Redesigning a minibinder against a BrnT family toxin

A phenylalanine lies where a hydrophobic patch meets a run of acidic residues on the target, a BrnT family toxin from Sphingomonadaceae. The binder is a 64-residue protein that lays two helices across this site. Structures and outcomes here are computed, not measured, with each mutation's effect inferred from how a model rates the predicted interface.

Target sequence: MVMSVESIGAASERVMTALVSGLALEFGREVGEALAQRFLDAEEADFHWDARVSERWLGTYDAADDDAIELDRVAIFGRFDGEWFVAVCIVDGDGCPHGLMGRRTFRSERAARRAYADAR

Starting binder: SRLRRRLVQRLFDLAEEFRQVRRALRRYPNDERVRREGFEALVQIERDLNTTTELLREEIEREQ

All mutations are in the binder. Each variant is compared with the parent, the best design so far.

What do Arg22Gln and Arg23Asn do to the first helix's salt bridges? Arg22 pairs with target Glu43 and hydrogen-bonds to Ser12, while Arg23 pairs with target Asp50. The variant ranks about the same. Gln22 keeps the bond to Ser12 and Asn23 hydrogen-bonds to Asp50, so neutral polar groups seem adequate.

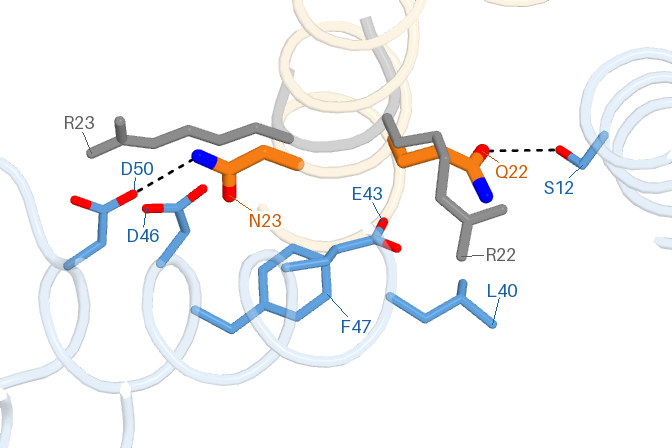
Arg22Gln and Arg23Asn near target Ser12, Glu43 and Asp50, with old side chains gray, new ones orange and target residues blue. Throughout, dashed lines are the polar contacts of just the one model drawn; the text counts only contacts that most of the models share.

How does Val8Lys fare with Arg23Lys, given that Val8 rests against target Glu26 and Phe27, and Arg23 meets Asp46 and Asp50? The modelled interaction holds steady. Lys8 keeps valine's neighbors, and Lys23 forms salt bridges to both aspartates, preserving the charge pairing.

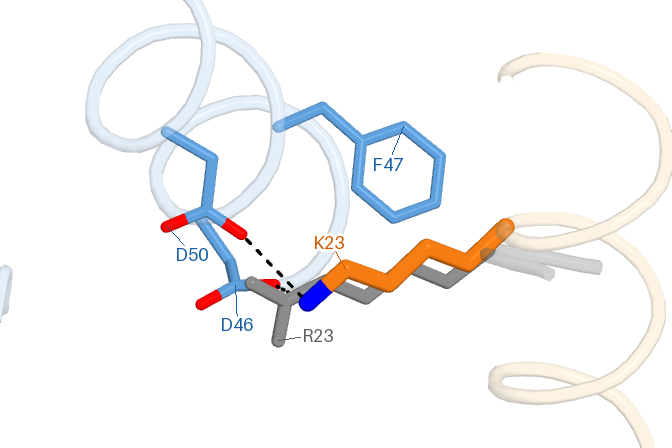
Arg23Lys beside target Asp46, Phe47 and Asp50.

What follows from Phe12Ser and Val43Glu? Phe12 lies among target Leu23, Phe27, Leu35 and Phe39, whereas Val43 only grazes target Arg14. There is no clear predicted change. Ser12 has no stable partner and Glu43 remains peripheral; the contacts do not explain why the ring is so dispensable.

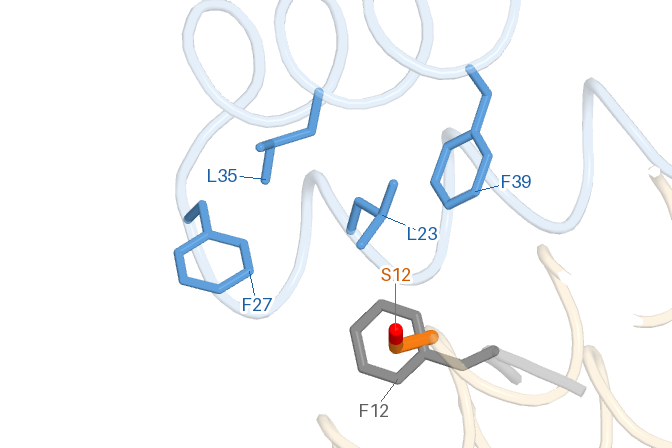
Phe12Ser facing target Leu23, Phe27, Leu35 and Phe39.

Arg4 forms a salt bridge with target Glu26, and binder Phe39, on the second helix, covers target Glu6, Ile8 and Ala11. How do Arg4Met and Phe39Tyr compare? They perform like the parent in silico. Met4 gives up the bridge, while Tyr39 retains the packing and hydrogen-bonds to Glu6. These effects may cancel, or both may be small.

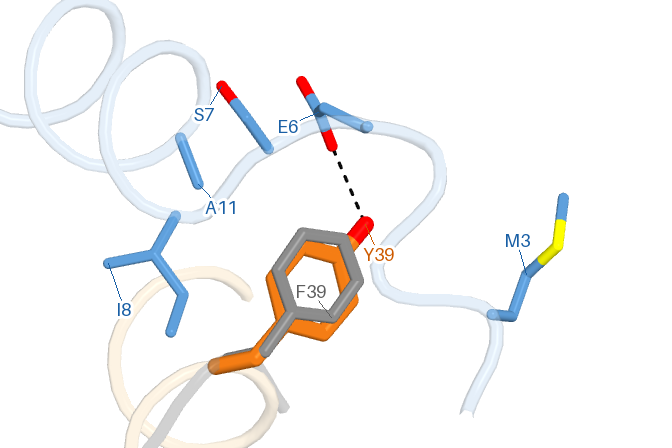
Phe39Tyr near target Glu6, Ile8 and Ala11.

What about Arg35Gln with Leu49Lys, on the second helix? Arg35 leans on target Ile8, and Leu49 on target Val15, Ala18 and Leu19. The result is a large predicted loss. Gln35 leaves Ile8, and Lys49 loses Val15 while staying beside Ala18 and Leu19. Burying a charge against these nonpolar residues is a plausible cause, though neither mutation is tested alone.

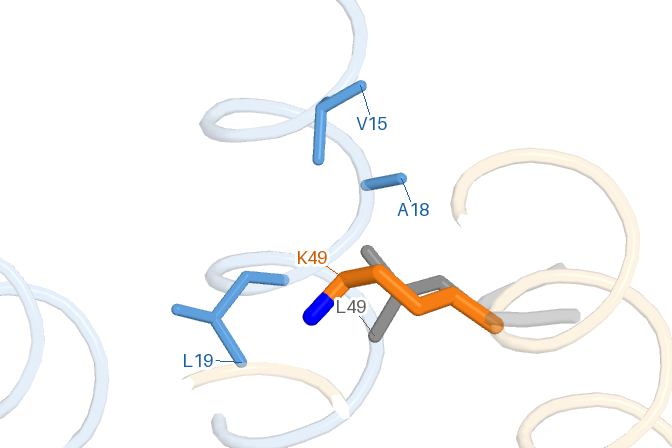
Leu49Lys against target Val15, Ala18 and Leu19.

What happens with Arg22Asn and Arg26Glu, when both arginines pair with target Glu43 and Arg26 also reaches Glu44 and Phe47? The ranking hardly moves. Asn22 makes only glancing contact, and Glu26 on the binder keeps just Phe47. These bridges may contribute little because water competes for exposed charges.

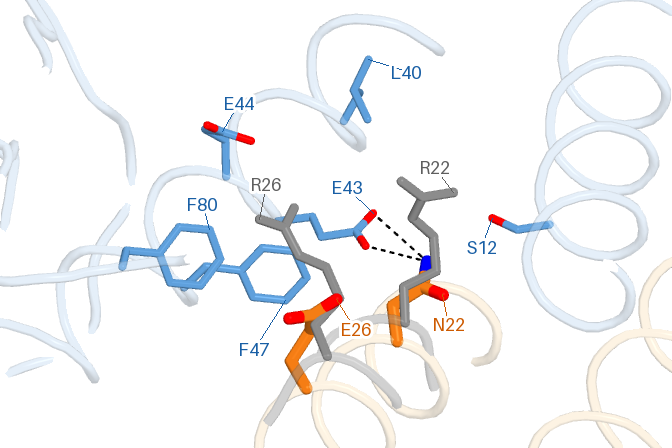
Arg22Asn and Arg26Glu near target Ser12, Glu43, Glu44 and Phe47.

Arg27 pairs with target Asp50, and Asn50 on the binder just brushes target Ala18. Where do Arg27Lys and Asn50Gln leave the design? By the model, it is about as likely to bind. Lys27 loses the bridge and Gln50 finds no steady partner, suggesting that both positions are marginal.

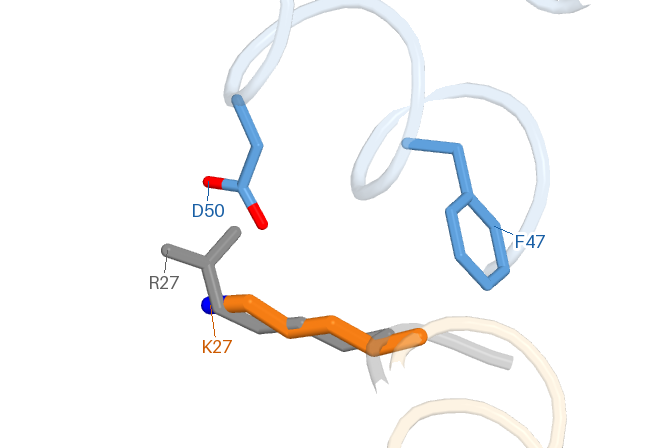
Arg27Lys beside target Phe47 and Asp50.

How do the smaller side chains of Phe39Val and Glu46Ala fare? Binder Phe39 covers target Glu6, Ile8 and Ala11, and Glu46 pairs with target Arg14. Neither gain nor loss is predicted. Val39 loses Ala11, but Ala46 touches Arg14 and Val15, and binder Ile45 also meets Val15, perhaps compensating.

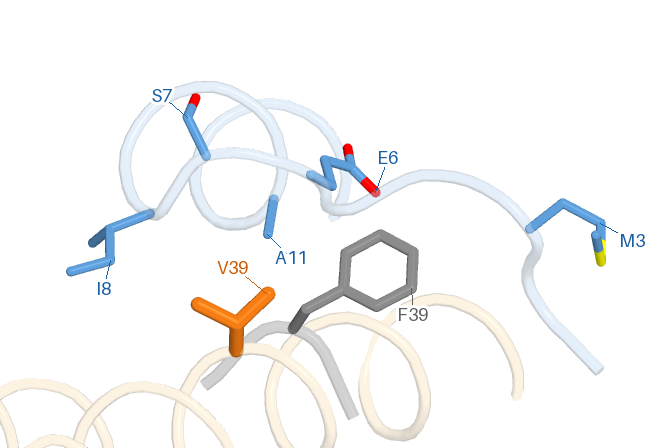
Phe39Val near target Glu6, Ile8 and Ala11.

And if Arg35Met and Glu46Trp replace the residues touching target Ile8 and Arg14, respectively? The variant ranks level with the parent. Met35 keeps Ile8, and Trp46 lies against Arg14 and Val15. Again, nonpolar contact appears to serve as well as the salt bridge.

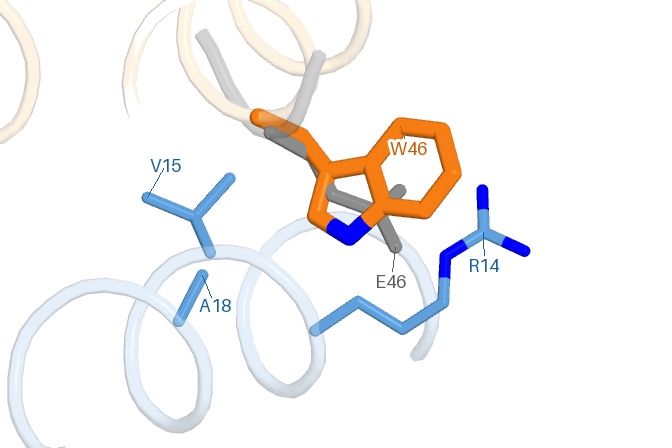
Glu46Trp beside target Arg14, Val15 and Ala18.

Arg19 touches target Ala42 and pairs with Asp46. What comes of Arg19Lys together with Phe39Asn, which removes the ring over target Ile8 and Ala11? The modelled interaction is essentially unchanged. Lys19 preserves the bridge, while Asn39 only skims the surface, so that ring seems optional.

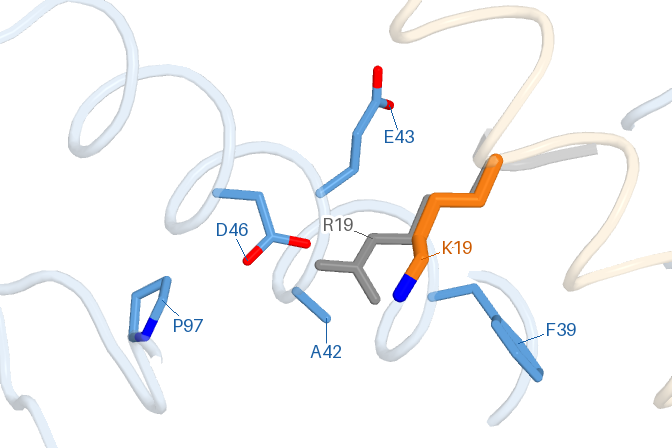
Arg19Lys near target Ala42, Glu43 and Asp46.

What is the effect of Ala15Phe and Leu49Phe? Ala15 faces target Leu19 and Phe39, and Leu49 covers target Val15, Ala18 and Leu19. The two designs rank alike. Both rings keep those partners, and Phe15 adds target Ala36. There appears to be room for bulk, though binder Leu11 and Phe12 lose some packing.

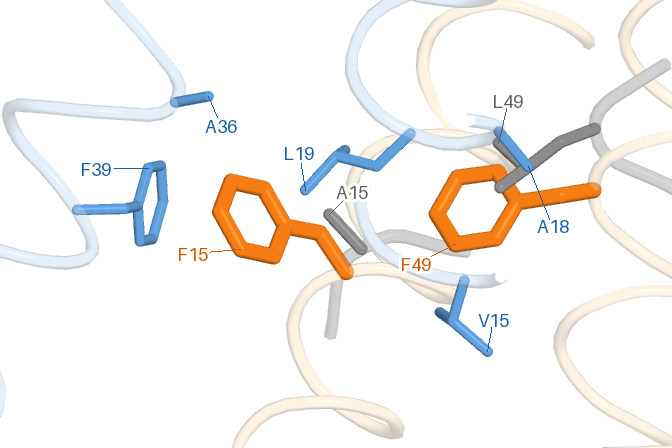
Leu49Phe and Ala15Phe against target Val15, Ala18, Leu19, Ala36 and Phe39.

Arg23 meets target Asp46 and Asp50, and binder Leu25 touches target Ile8. How do Arg23Lys and Leu25Phe perform? In silico, they match the parent. Phe25 stays on Ile8, while Lys23 this time touches only Phe47, another hint that its salt bridges are expendable.

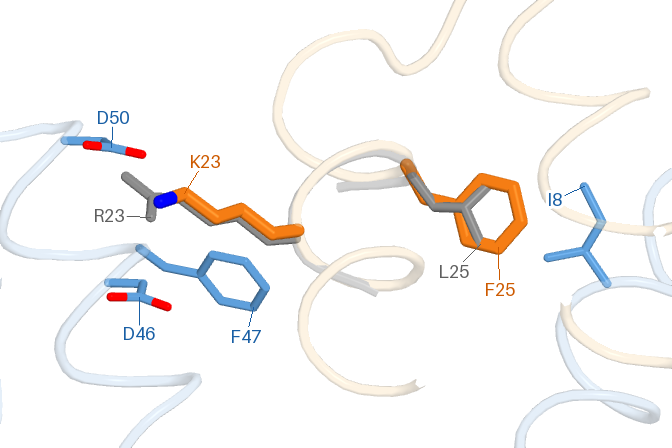
Arg23Lys and Leu25Phe near target Ile8, Asp46, Phe47 and Asp50.

What do Leu42Met and Arg57Glu bring, where Leu42 sits against target Ala11, Ser12 and Val15 and Arg57 scarcely reaches target Leu25? The prediction stays much the same. Met42 trades Val15 for Ile8, and Glu57 settles against Leu25. Methionine, flexible and hydrophobic, probably fills leucine's role.

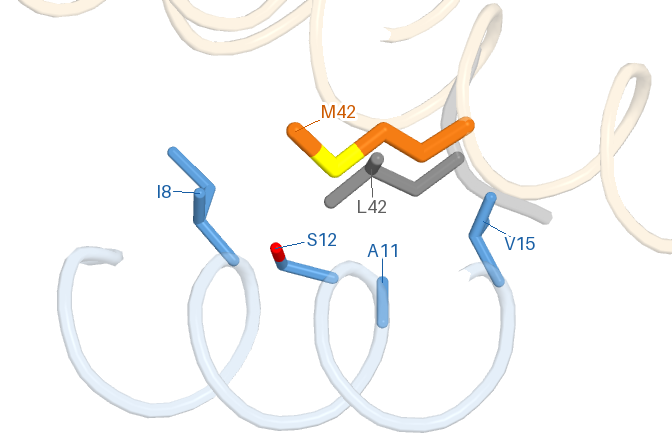
Leu42Met among target Ile8, Ala11, Ser12 and Val15.

Val8 touches target Glu26 and Phe27, and Ala15 faces target Leu19 and Phe39. What results from Val8Ala with Ala15Met? This is a predicted gain, and the variant becomes the parent. Ala8 keeps only Glu26, and Met15 retains both partners. Binder Phe18 and Arg19 now reach target Phe39, while Phe12 loses it and Leu23. A flexible chain at 15 may fit better than alanine or a rigid ring, but Ala8 could share the credit.

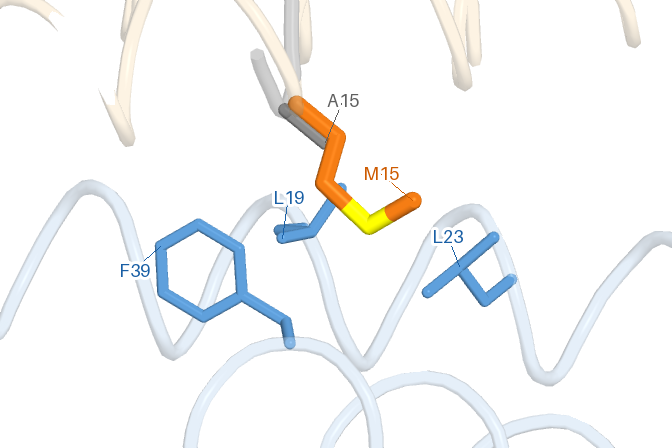
Ala15Met near target Leu19, Leu23 and Phe39.

How does this parent respond to Phe18Gln and Leu42Phe? Phe18 contacts target Ser12, Val15, Met16 and Phe39, and Leu42 adjoins it on Ala11, Ser12 and Val15. The variant ranks far worse. The model cannot place it with confidence, so its contacts are unknown. Losing a hydrophobic ring at 18, crowding position 42, or both could be responsible.

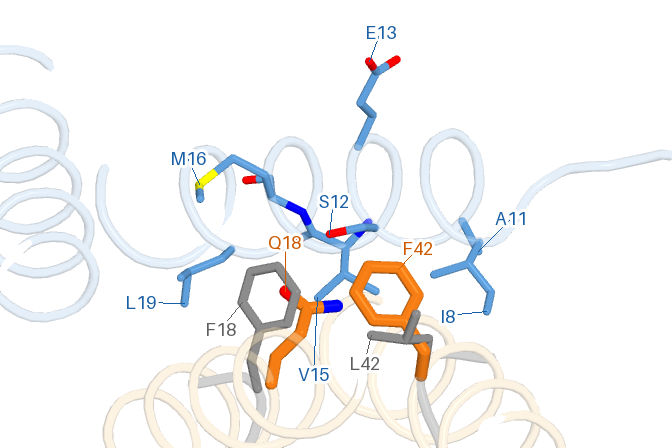
Leu42Phe and Phe18Gln, with the variant laid onto the parent's pose, near target Ala11, Ser12, Val15 and Met16.

Leu11 rests on target Gly22 and Leu23, and Arg27 pairs with target Asp50. What do Leu11Pro and Arg27Gln change? The modelled interaction gets weaker. Pro11 hardly meets the target, Gln27 shifts to Phe80, and binder Arg4 and Ala8 lose packing against target Glu26. Proline may distort the helix and is the likelier cause, since Lys27 lost the same bridge without evident cost.

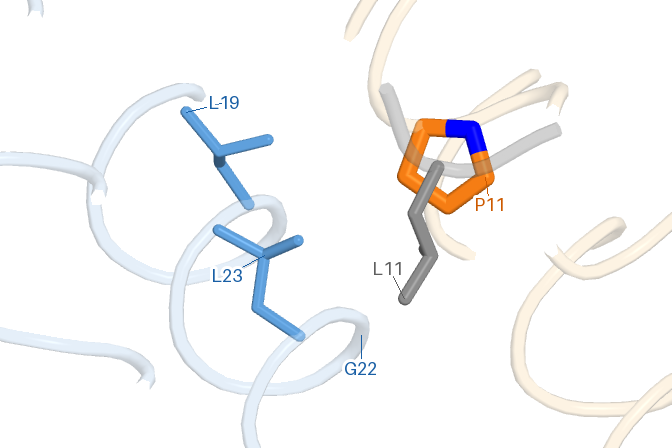
Leu11Pro near target Leu19, Gly22 and Leu23.

What of Phe12Ile and Arg22Met, with Phe12 now on target Phe27 and Leu35, and Arg22 bonded to Ser12 and Glu43? The ranking is about unchanged. Ile12 keeps Phe27, and Met22 lies against Ser12. Binder Arg26 regains a bridge to Glu43, possibly standing in for Arg22.

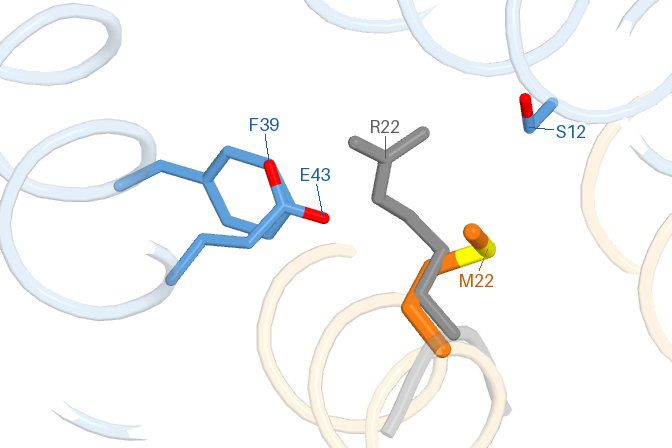
Arg22Met near target Ser12, Phe39 and Glu43.

Met15 sits against target Leu19 and Phe39, while Gln20 has no lasting target contact. How do Met15Glu and Gln20Met fare? They outperform the parent in silico and are carried forward. Glu15 keeps both partners, and Met20 stays off the interface. Binder Phe12 regains target Leu23, and binder Phe39 touches Ser7. Glutamate's methylene groups may pack as methionine's do, but the contacts do not explain why a charge suits this nonpolar spot, or which mutation helps.

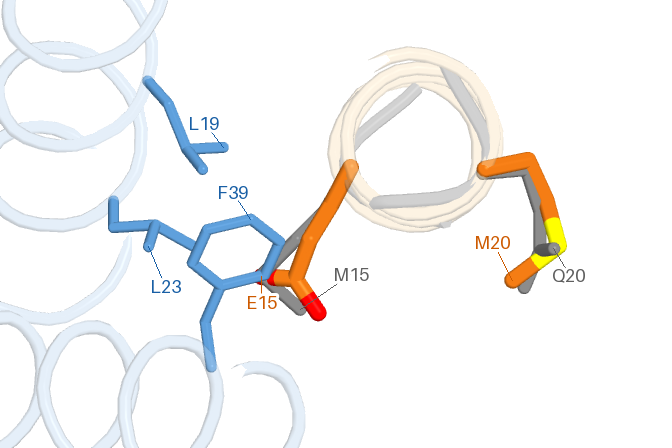
Met15Glu and Gln20Met, with target Leu19, Leu23 and Phe39.

This variant is the best overall. It carries Val8Ala, Ala15Glu and Gln20Met relative to the start, ranks far better than that design and has a confidently predicted interface.

Final binder: SRLRRRLAQRLFDLEEEFRMVRRALRRYPNDERVRREGFEALVQIERDLNTTTELLREEIEREQ

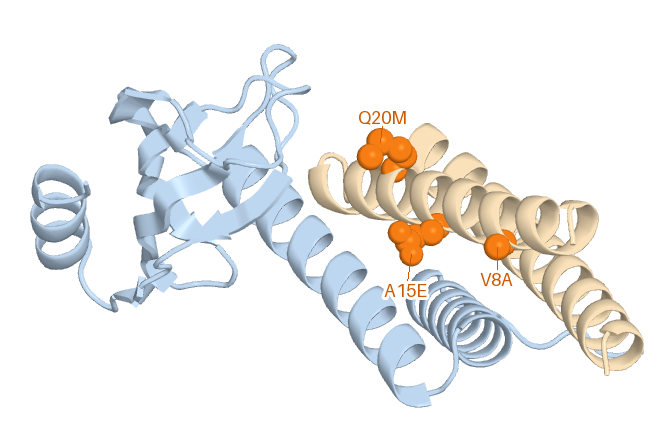
The final complex, with the target pale blue, the binder pale orange and side chains that differ from the start as orange spheres.

The predictions favor a hydrophobic core on the target helix running from Ala11 to Leu23. That means phenylalanine at binder position 18, leucine or methionine at 42, leucine or phenylalanine at 49, and leucine at 11. Both predicted gains put a long, unbranched side chain at 15, against target Leu19 and Phe39, the first alongside Ala8 and the second alongside Met20. Arginines at 19, 22, 23, 26 and 27 complement the target's acidic stretch, but each can be replaced with little predicted effect, as can binder Phe12, Phe39 and Glu46. The predictions argue against lysine at 49, proline at 11, and glutamine at 18 combined with phenylalanine at 42, although each warning rests on a double mutation.